# Nanobody variants against a Bacteroidota stress-response A/B barrel domain-containing protein

Target sequence: MPQNYFMVRHIVFLKYQGLLNQADQDEVVREVKSQLELLPAIIPGIDFFEVHHVLPIDGSSPDLVIVSEFADMDALKAYLFHPAHLAFVEWNKDKCPKIAAADSLI

Starting nanobody sequence: EVQLVESGGGLVQPGGSLTLSCAASGSTFSELDYAWYRQAPGKKRELVAGIESDGDTIYMDSVKGRFTISRDNAKNSVYLQMNSLRAEDTAVYYCAAFNFDPDTWVYWGQGTLVTVSS

Modelled complex:
Amino acid sequence: MPQNYFMVRHIVFLKYQGLLNQADQDEVVREVKSQLELLPAIIPGIDFFEVHHVLPIDGSSPDLVIVSEFADMDALKAYLFHPAHLAFVEWNKDKCPKIAAADSLI
Amino acid sequence: EVQLVESGGGLVQPGGSLTLSCAASGSTFSELDYAWYRQAPGKKRELVAGIESDGDTIYMDSVKGRFTISRDNAKNSVYLQMNSLRAEDTAVYYCAAFNFDPDTWVYWGQGTLVTVSS
């Protein structure tokens, strides 16, 4: 019997896109991380969800990385379309927008 | 900016059918993802069905086999065919447009009421 892959890994990089000084920029990044961390309690079907500060290797480095995992593509899509996720996207648009994303099977 | 106008709501008996339409304007229709959401009084807004720019779809479990989401890029429109309607389908239905790539935002229509009652 053919089997699907077990999990889908969804990785997203976010980068602050404003003009604030470093201290105020760091506060915005921390707030975005905090708001993201609320989502697993609100959105069902997330098997793994962590948000981390990215090490600042150079000026092109992102500020945050989201590492998340879902049982299958349907679960990932349910997360992406979830109203709480959409509310976060709208709130975050002038703060740390997504600059890259990747999805892989694991 | 995207503007969304829903239509097709109304009163229908259990077991009946309705087709909801969402006309989109103000942006390139074919590049966006769309979804229908619904909200019953006193309940949280929930996803009903979504359709991606590539045509892939998702449905909540309670509507699978009864509802069909579709899009017509030539008419800049998204549709929700609702068959075998039940009382628990009564809600205000909202069309939403969004893209999960950078610089894309969510836009909501004003909603259309569907009432399923004897």

The site on this barrel protein is largely helical. Binder A35, L47, E52, I58 and F98 surround target F81, while binder Y37, F98 and W108 cover target L86. Binder E52 and D56 form salt bridges with target K77, and the CDR3 loop reaches target K98. Numbering is sequential along each chain and follows no antibody scheme. All structures and binding effects here are computed estimates, plausible but unmeasured.

1. Binder A35 in CDR1 touches target F81, and W105 in CDR3 rests on target K93. Do A35->L and W105->Y make the association less stable? No, predicted stability is about the same, and the start remains the running best. Leucine still meets F81, while tyrosine finds no steady partner. Binder L47 and E52 lose F81, but binder D103 gains a hydrogen bond to target K98, so losses and gains may cancel.

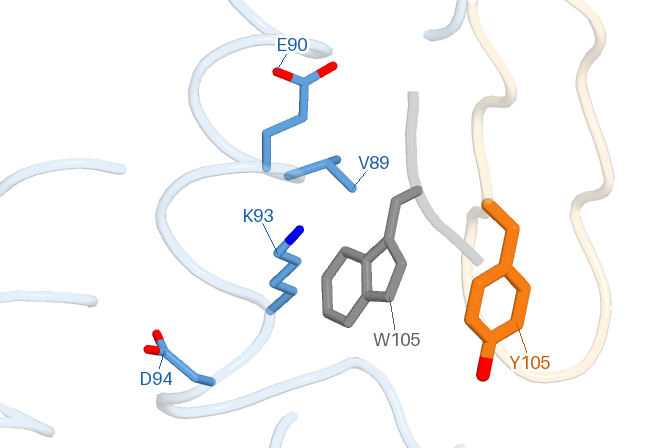
Binder W105->Y near target E90 and K93, with the old side chain gray, the new one orange and target residues blue. Dashes in these pictures mark polar contacts in a single prediction; a bond that most other predictions lack is treated as absent in the text.

2. Binder I58 in CDR2 fits against target K77, A78 and F81. What is the expected effect of I58->Y? It is expected to diminish binding, so isoleucine stays. The candidate cannot be placed reliably on the target; perhaps the ring is too bulky for this spot.

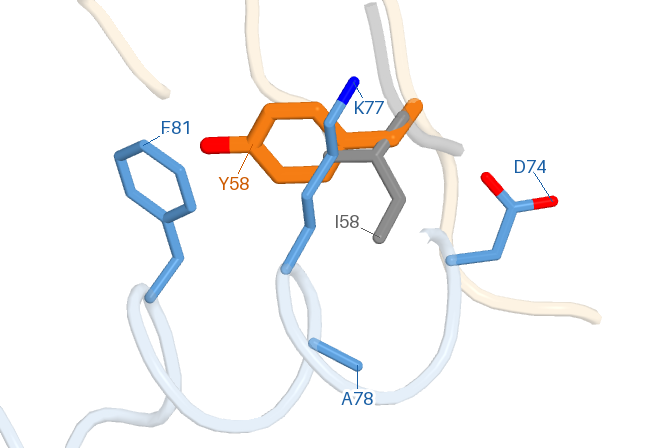
Binder I58->Y with target D74, K77, A78 and F81.

3. Binder V106 in CDR3 lies against target E90. Is V106->N affinity-enhancing, affinity-reducing or affinity-neutral? It is predicted to be affinity-reducing and is dropped. No dependable binding arrangement emerges. Asparagine is close to valine in size but polar, which suggests that a nonpolar surface matters here.

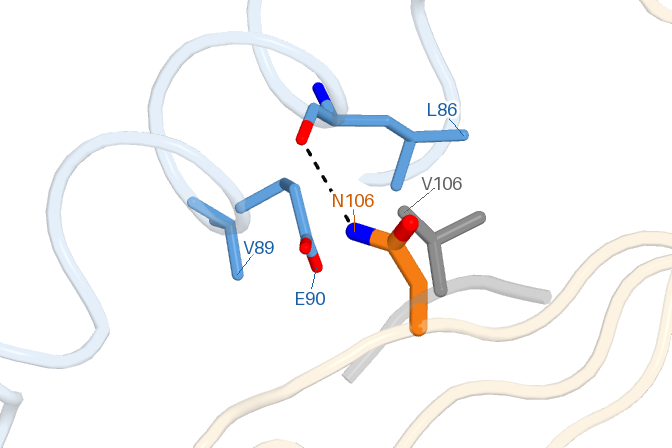
Binder V106->N with target L86, V89 and E90.

4. Will V106->R, replacing the same binder valine beside target E90, let the binder engage more strongly? No, less strongly in the prediction, so valine stays. Arginine could in principle pair with glutamate, but the modelled complex is too uncertain to show this. Its length and charge may suit the space poorly.

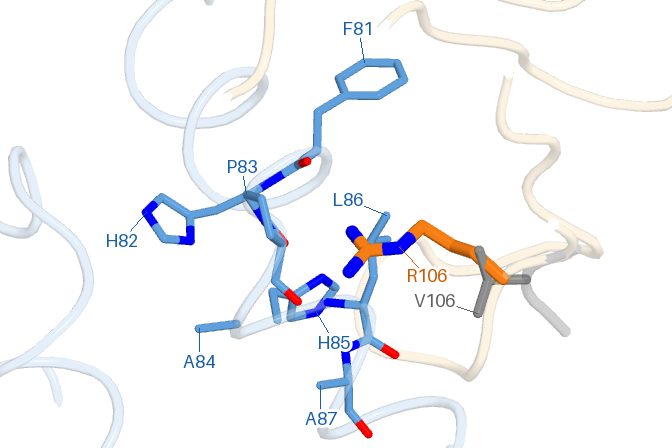
Binder V106->R laid onto the earlier design's pose, with target F81 through A87.

5. Binder D56 in CDR2 forms a salt bridge with target K77. Does D56->S make the association less stable? No, computed stability is about the same, and the running best is unchanged. Serine only grazes K77, and binder W105 loses target K93. The bridge may be dispensable because binder E52 also pairs with K77.

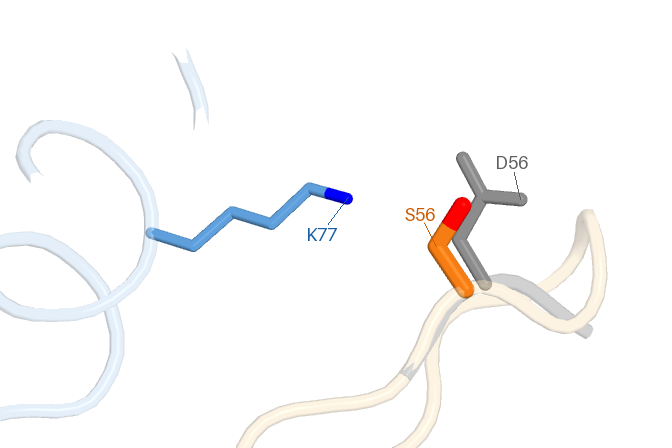
Binder D56->S with target K77.

6. In CDR3, binder D101 brushes target K98, and binder D103 has no steady contact. How are D101->G and D103->N expected to affect binding? They are expected to enhance it, and this candidate becomes the running best. Glycine still only brushes K98, while N103 forms a backbone-to-backbone hydrogen bond with it. Glycine's flexibility may help the loop settle, though neither mutation is tested alone.

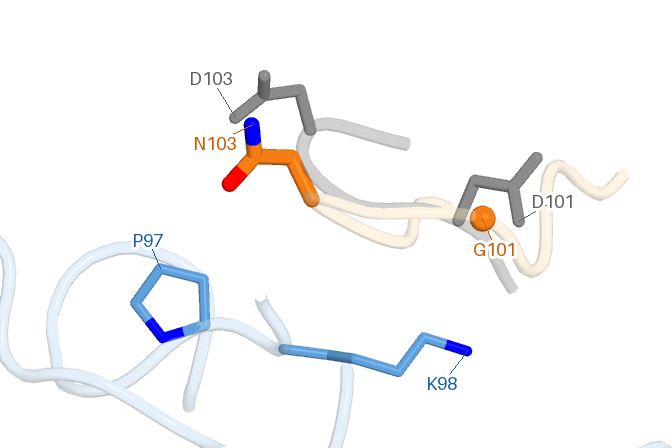
Binder D101->G and D103->N with target P97 and K98.

7. Binder T104 in CDR3 touches target V89 and hydrogen-bonds to target K98. Does T104->P enhance affinity, reduce it or leave it alone? It greatly enhances predicted affinity and is carried forward. Proline gives up the hydrogen bond but nestles against both residues, while binder P102 reaches target I99 and binder V106 reaches V89. The rigid ring probably holds the loop in a shape that fits.

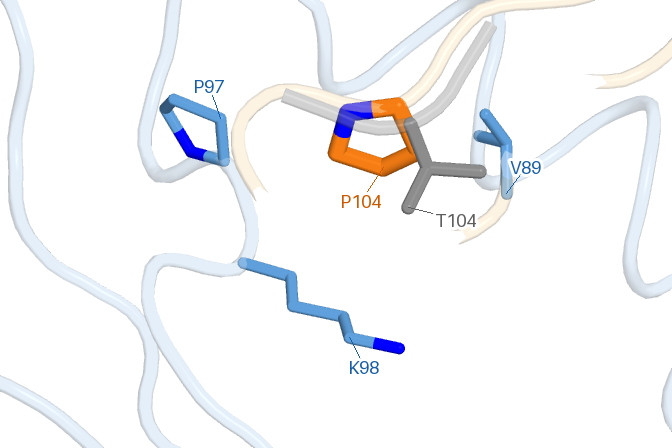
Binder T104->P with target V89, P97 and K98.

8. In CDR2, binder E52 pairs with target K77 and touches target F81, while binder I58 meets both and target A78. Will E52->R and I58->D let the binder engage more strongly? No, predicted engagement is far weaker, and both are dropped. There is no trustworthy structure to inspect. Arginine may repel K77, and aspartate would put a charge beside the nonpolar F81 ring.

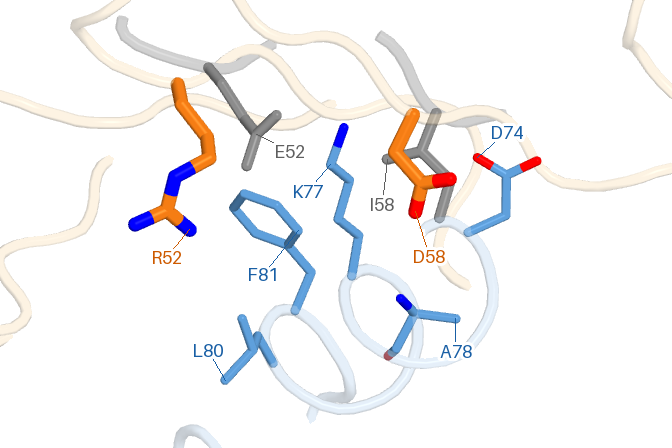
Binder E52->R and I58->D with target K77, A78 and F81.

9. In CDR3, binder F98 presses on target F81 and L86, and binder G101 grazes target K98. Do F98->N and G101->P make the association less stable? Yes, much less stable as modelled, so neither is kept. Asparagine scarcely reaches F81 and L86. Proline meets target A101, but binder F100 and N103 lose their backbone hydrogen bonds to target K98. Both poorer hydrophobic cover and a distorted loop could contribute.

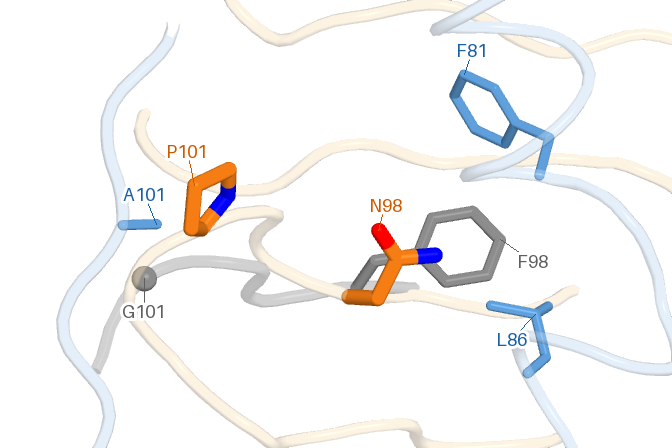
Binder F98->N and G101->P with target F81, L86 and A101.

10. Binder F98 covers target F81 and L86, and binder N103 bonds to the backbone of target K98. What should F98->I and N103->Y do to binding? They are expected to enhance it, giving a new running best. Isoleucine keeps both contacts, and binder D33 now touches F81, although binder V106 loses target V89. Tyrosine retains the backbone bond and spreads over target Q17, P97 and I99. That broader footprint may help, but the two contributions cannot be separated.

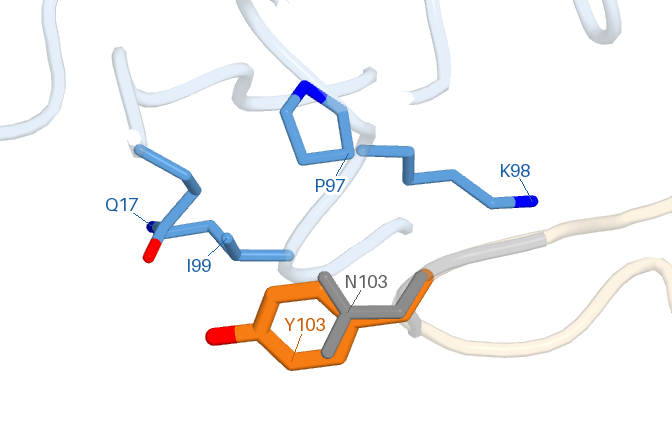
Binder N103->Y with target Q17, P97, K98 and I99.

11. Binder V106 now sits against target L86 and E90. Is V106->K affinity-enhancing, affinity-reducing or affinity-neutral? It is predicted to be strongly affinity-reducing and is discarded. Lysine keeps L86 but loses E90 despite their opposite charges, and other CDR3 contacts with target H85, I99 and Q17 disappear. A long, charged side chain here seems to unsettle the loop.

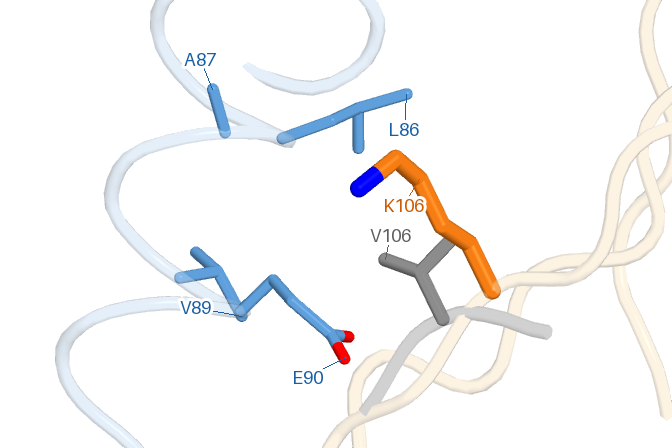
Binder V106->K with target L86, A87, V89 and E90.

12. Binder P102 in CDR3 rests on target I99. Will P102->F let the binder engage more strongly? No, less strongly by prediction, so proline stays. F102 makes a backbone hydrogen bond with I99 and its neighbours gain contacts, but binder F100 loses its bond to target K98, Y103 loses target Q17 and I58 loses target F81. Proline may preserve a better loop shape.

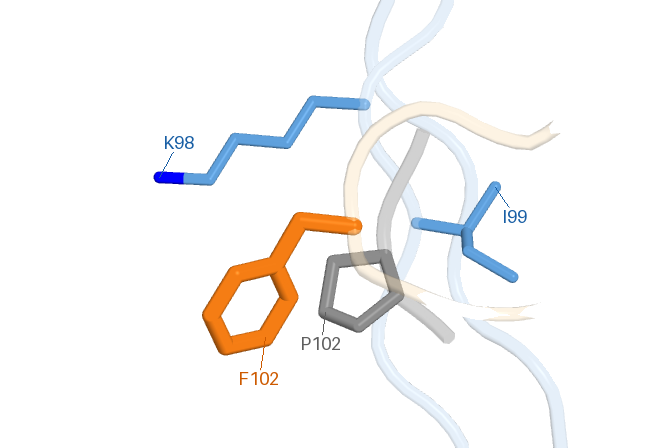
Binder P102->F with target K98 and I99.

13. Binder Y34 in CDR1 makes only glancing contact with target F81. Does Y34->F make the association less stable? No, modelled stability is about the same, and the running best keeps tyrosine. Phenylalanine is just as peripheral, so the hydroxyl probably contributes little.

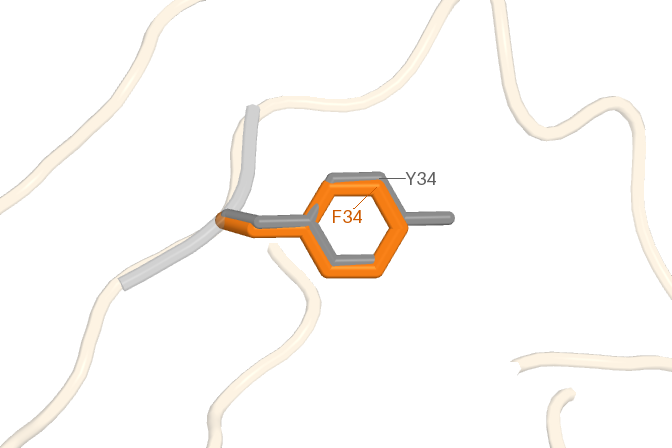
Binder Y34->F, with no target residue close enough to draw.

14. Binder I98 contacts target F81 and L86, and binder V106 contacts target L86 and E90. What is the expected effect of I98->V and V106->M? They are expected to diminish binding and are not kept. The shorter V98 loses F81. Methionine adds target V89, but binder W108 loses a hydrogen bond to E90. Either loss might outweigh the added contact.

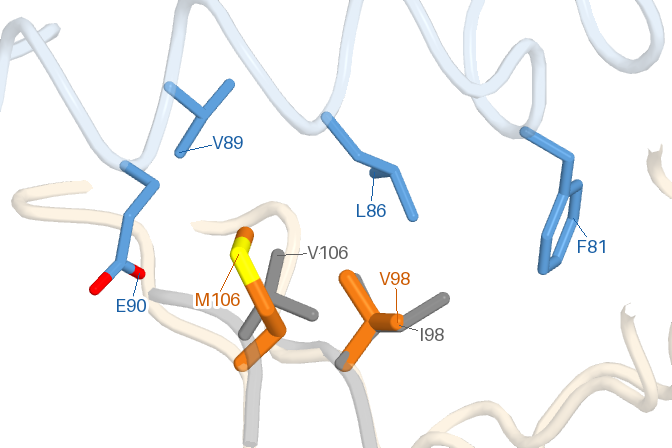
Binder I98->V and V106->M with target F81, L86, V89 and E90.

15. Binder G101 grazes target K98, while binder Y103 bonds to that residue's backbone and covers target Q17, P97 and I99. Do G101->E and Y103->K enhance affinity, reduce it or leave it alone? They sharply reduce predicted affinity, so the running best stands. Glutamate gains a salt bridge with K98 and the new lysine hydrogen-bonds to Q17. However, tyrosine's packing and backbone bond vanish, and binder F100 loses target H85 and L86. The new polar links apparently cannot compensate.

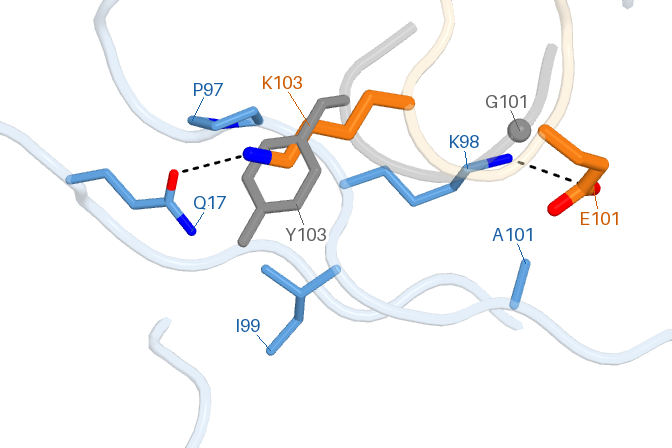
Binder G101->E and Y103->K with target Q17, P97, K98 and I99.

16. Binder Y103 lies across target Q17, P97 and I99, and binder P104 meets target V89 and K98. Will Y103->D and P104->A let the binder engage more strongly? No, computed engagement is weaker, and both are dropped. Aspartate keeps only the backbone bond to K98, and alanine just skims target V89 and K93, although binder W105 regains K93. Less contact surface and a looser loop are likely causes.

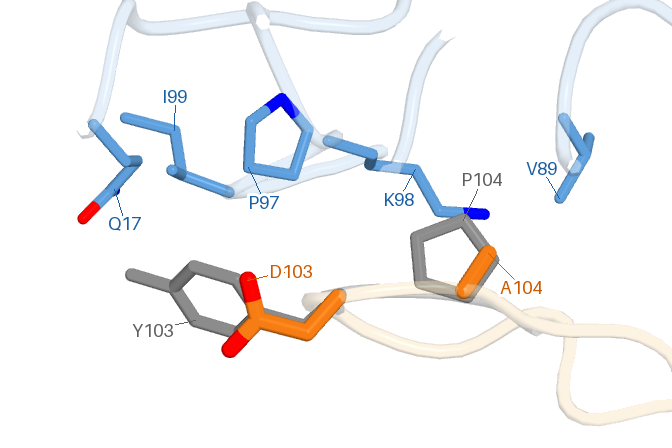
Binder Y103->D and P104->A with target Q17, V89, P97, K98 and I99.

The best design overall carries F98->I, D101->G, D103->Y and T104->P, from candidates 6, 7 and 10. It has a confidently modelled interface and is predicted to bind far better than the start.

Final sequence: EVQLVESGGGLVQPGGSLTLSCAASGSTFSELDYAWYRQAPGKKRELVAGIESDGDTIYMDSVKGRFTISRDNAKNSVYLQMNSLRAEDTAVYYCAAINFGPYPWVYWGQGTLVTVSS

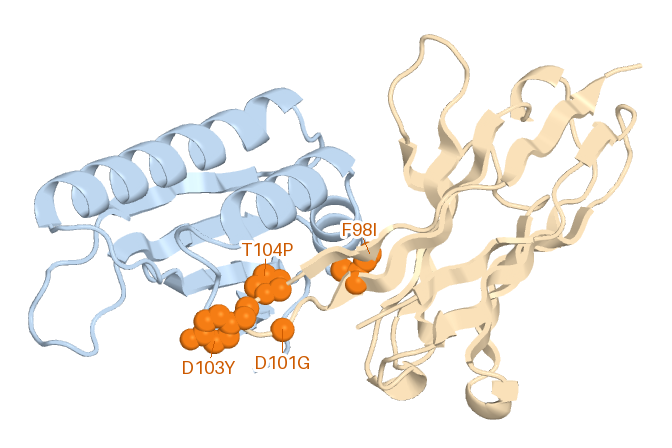
The final complex, with the target pale blue, the binder pale orange and side chains that differ from the start as orange spheres.

The predictions favor close nonpolar cover of target F81 and L86, supplied by binder I58, I98 and F100 with framework Y37, L47 and W108. Binder position 106 does best with compact valine, even beside acidic target E90. Target K77 appears to suit an acidic partner such as binder E52, while binder positions 34, 35, 56 and 105 tolerate the mutations tried.

Along target P97 to I99, the predictions favor a CDR3 that makes backbone hydrogen bonds to K98, with glycine at binder 101, prolines at 102 and 104, and an aromatic ring at 103. The prolines are supported by single mutations, whereas the choices at binder 52, 98, 101 and 103 rest on paired ones. The predictions argue against polar or long side chains at 106, a bulky ring or charge at 58, smaller or polar residues at 98, and trading the loop's packing for a salt bridge.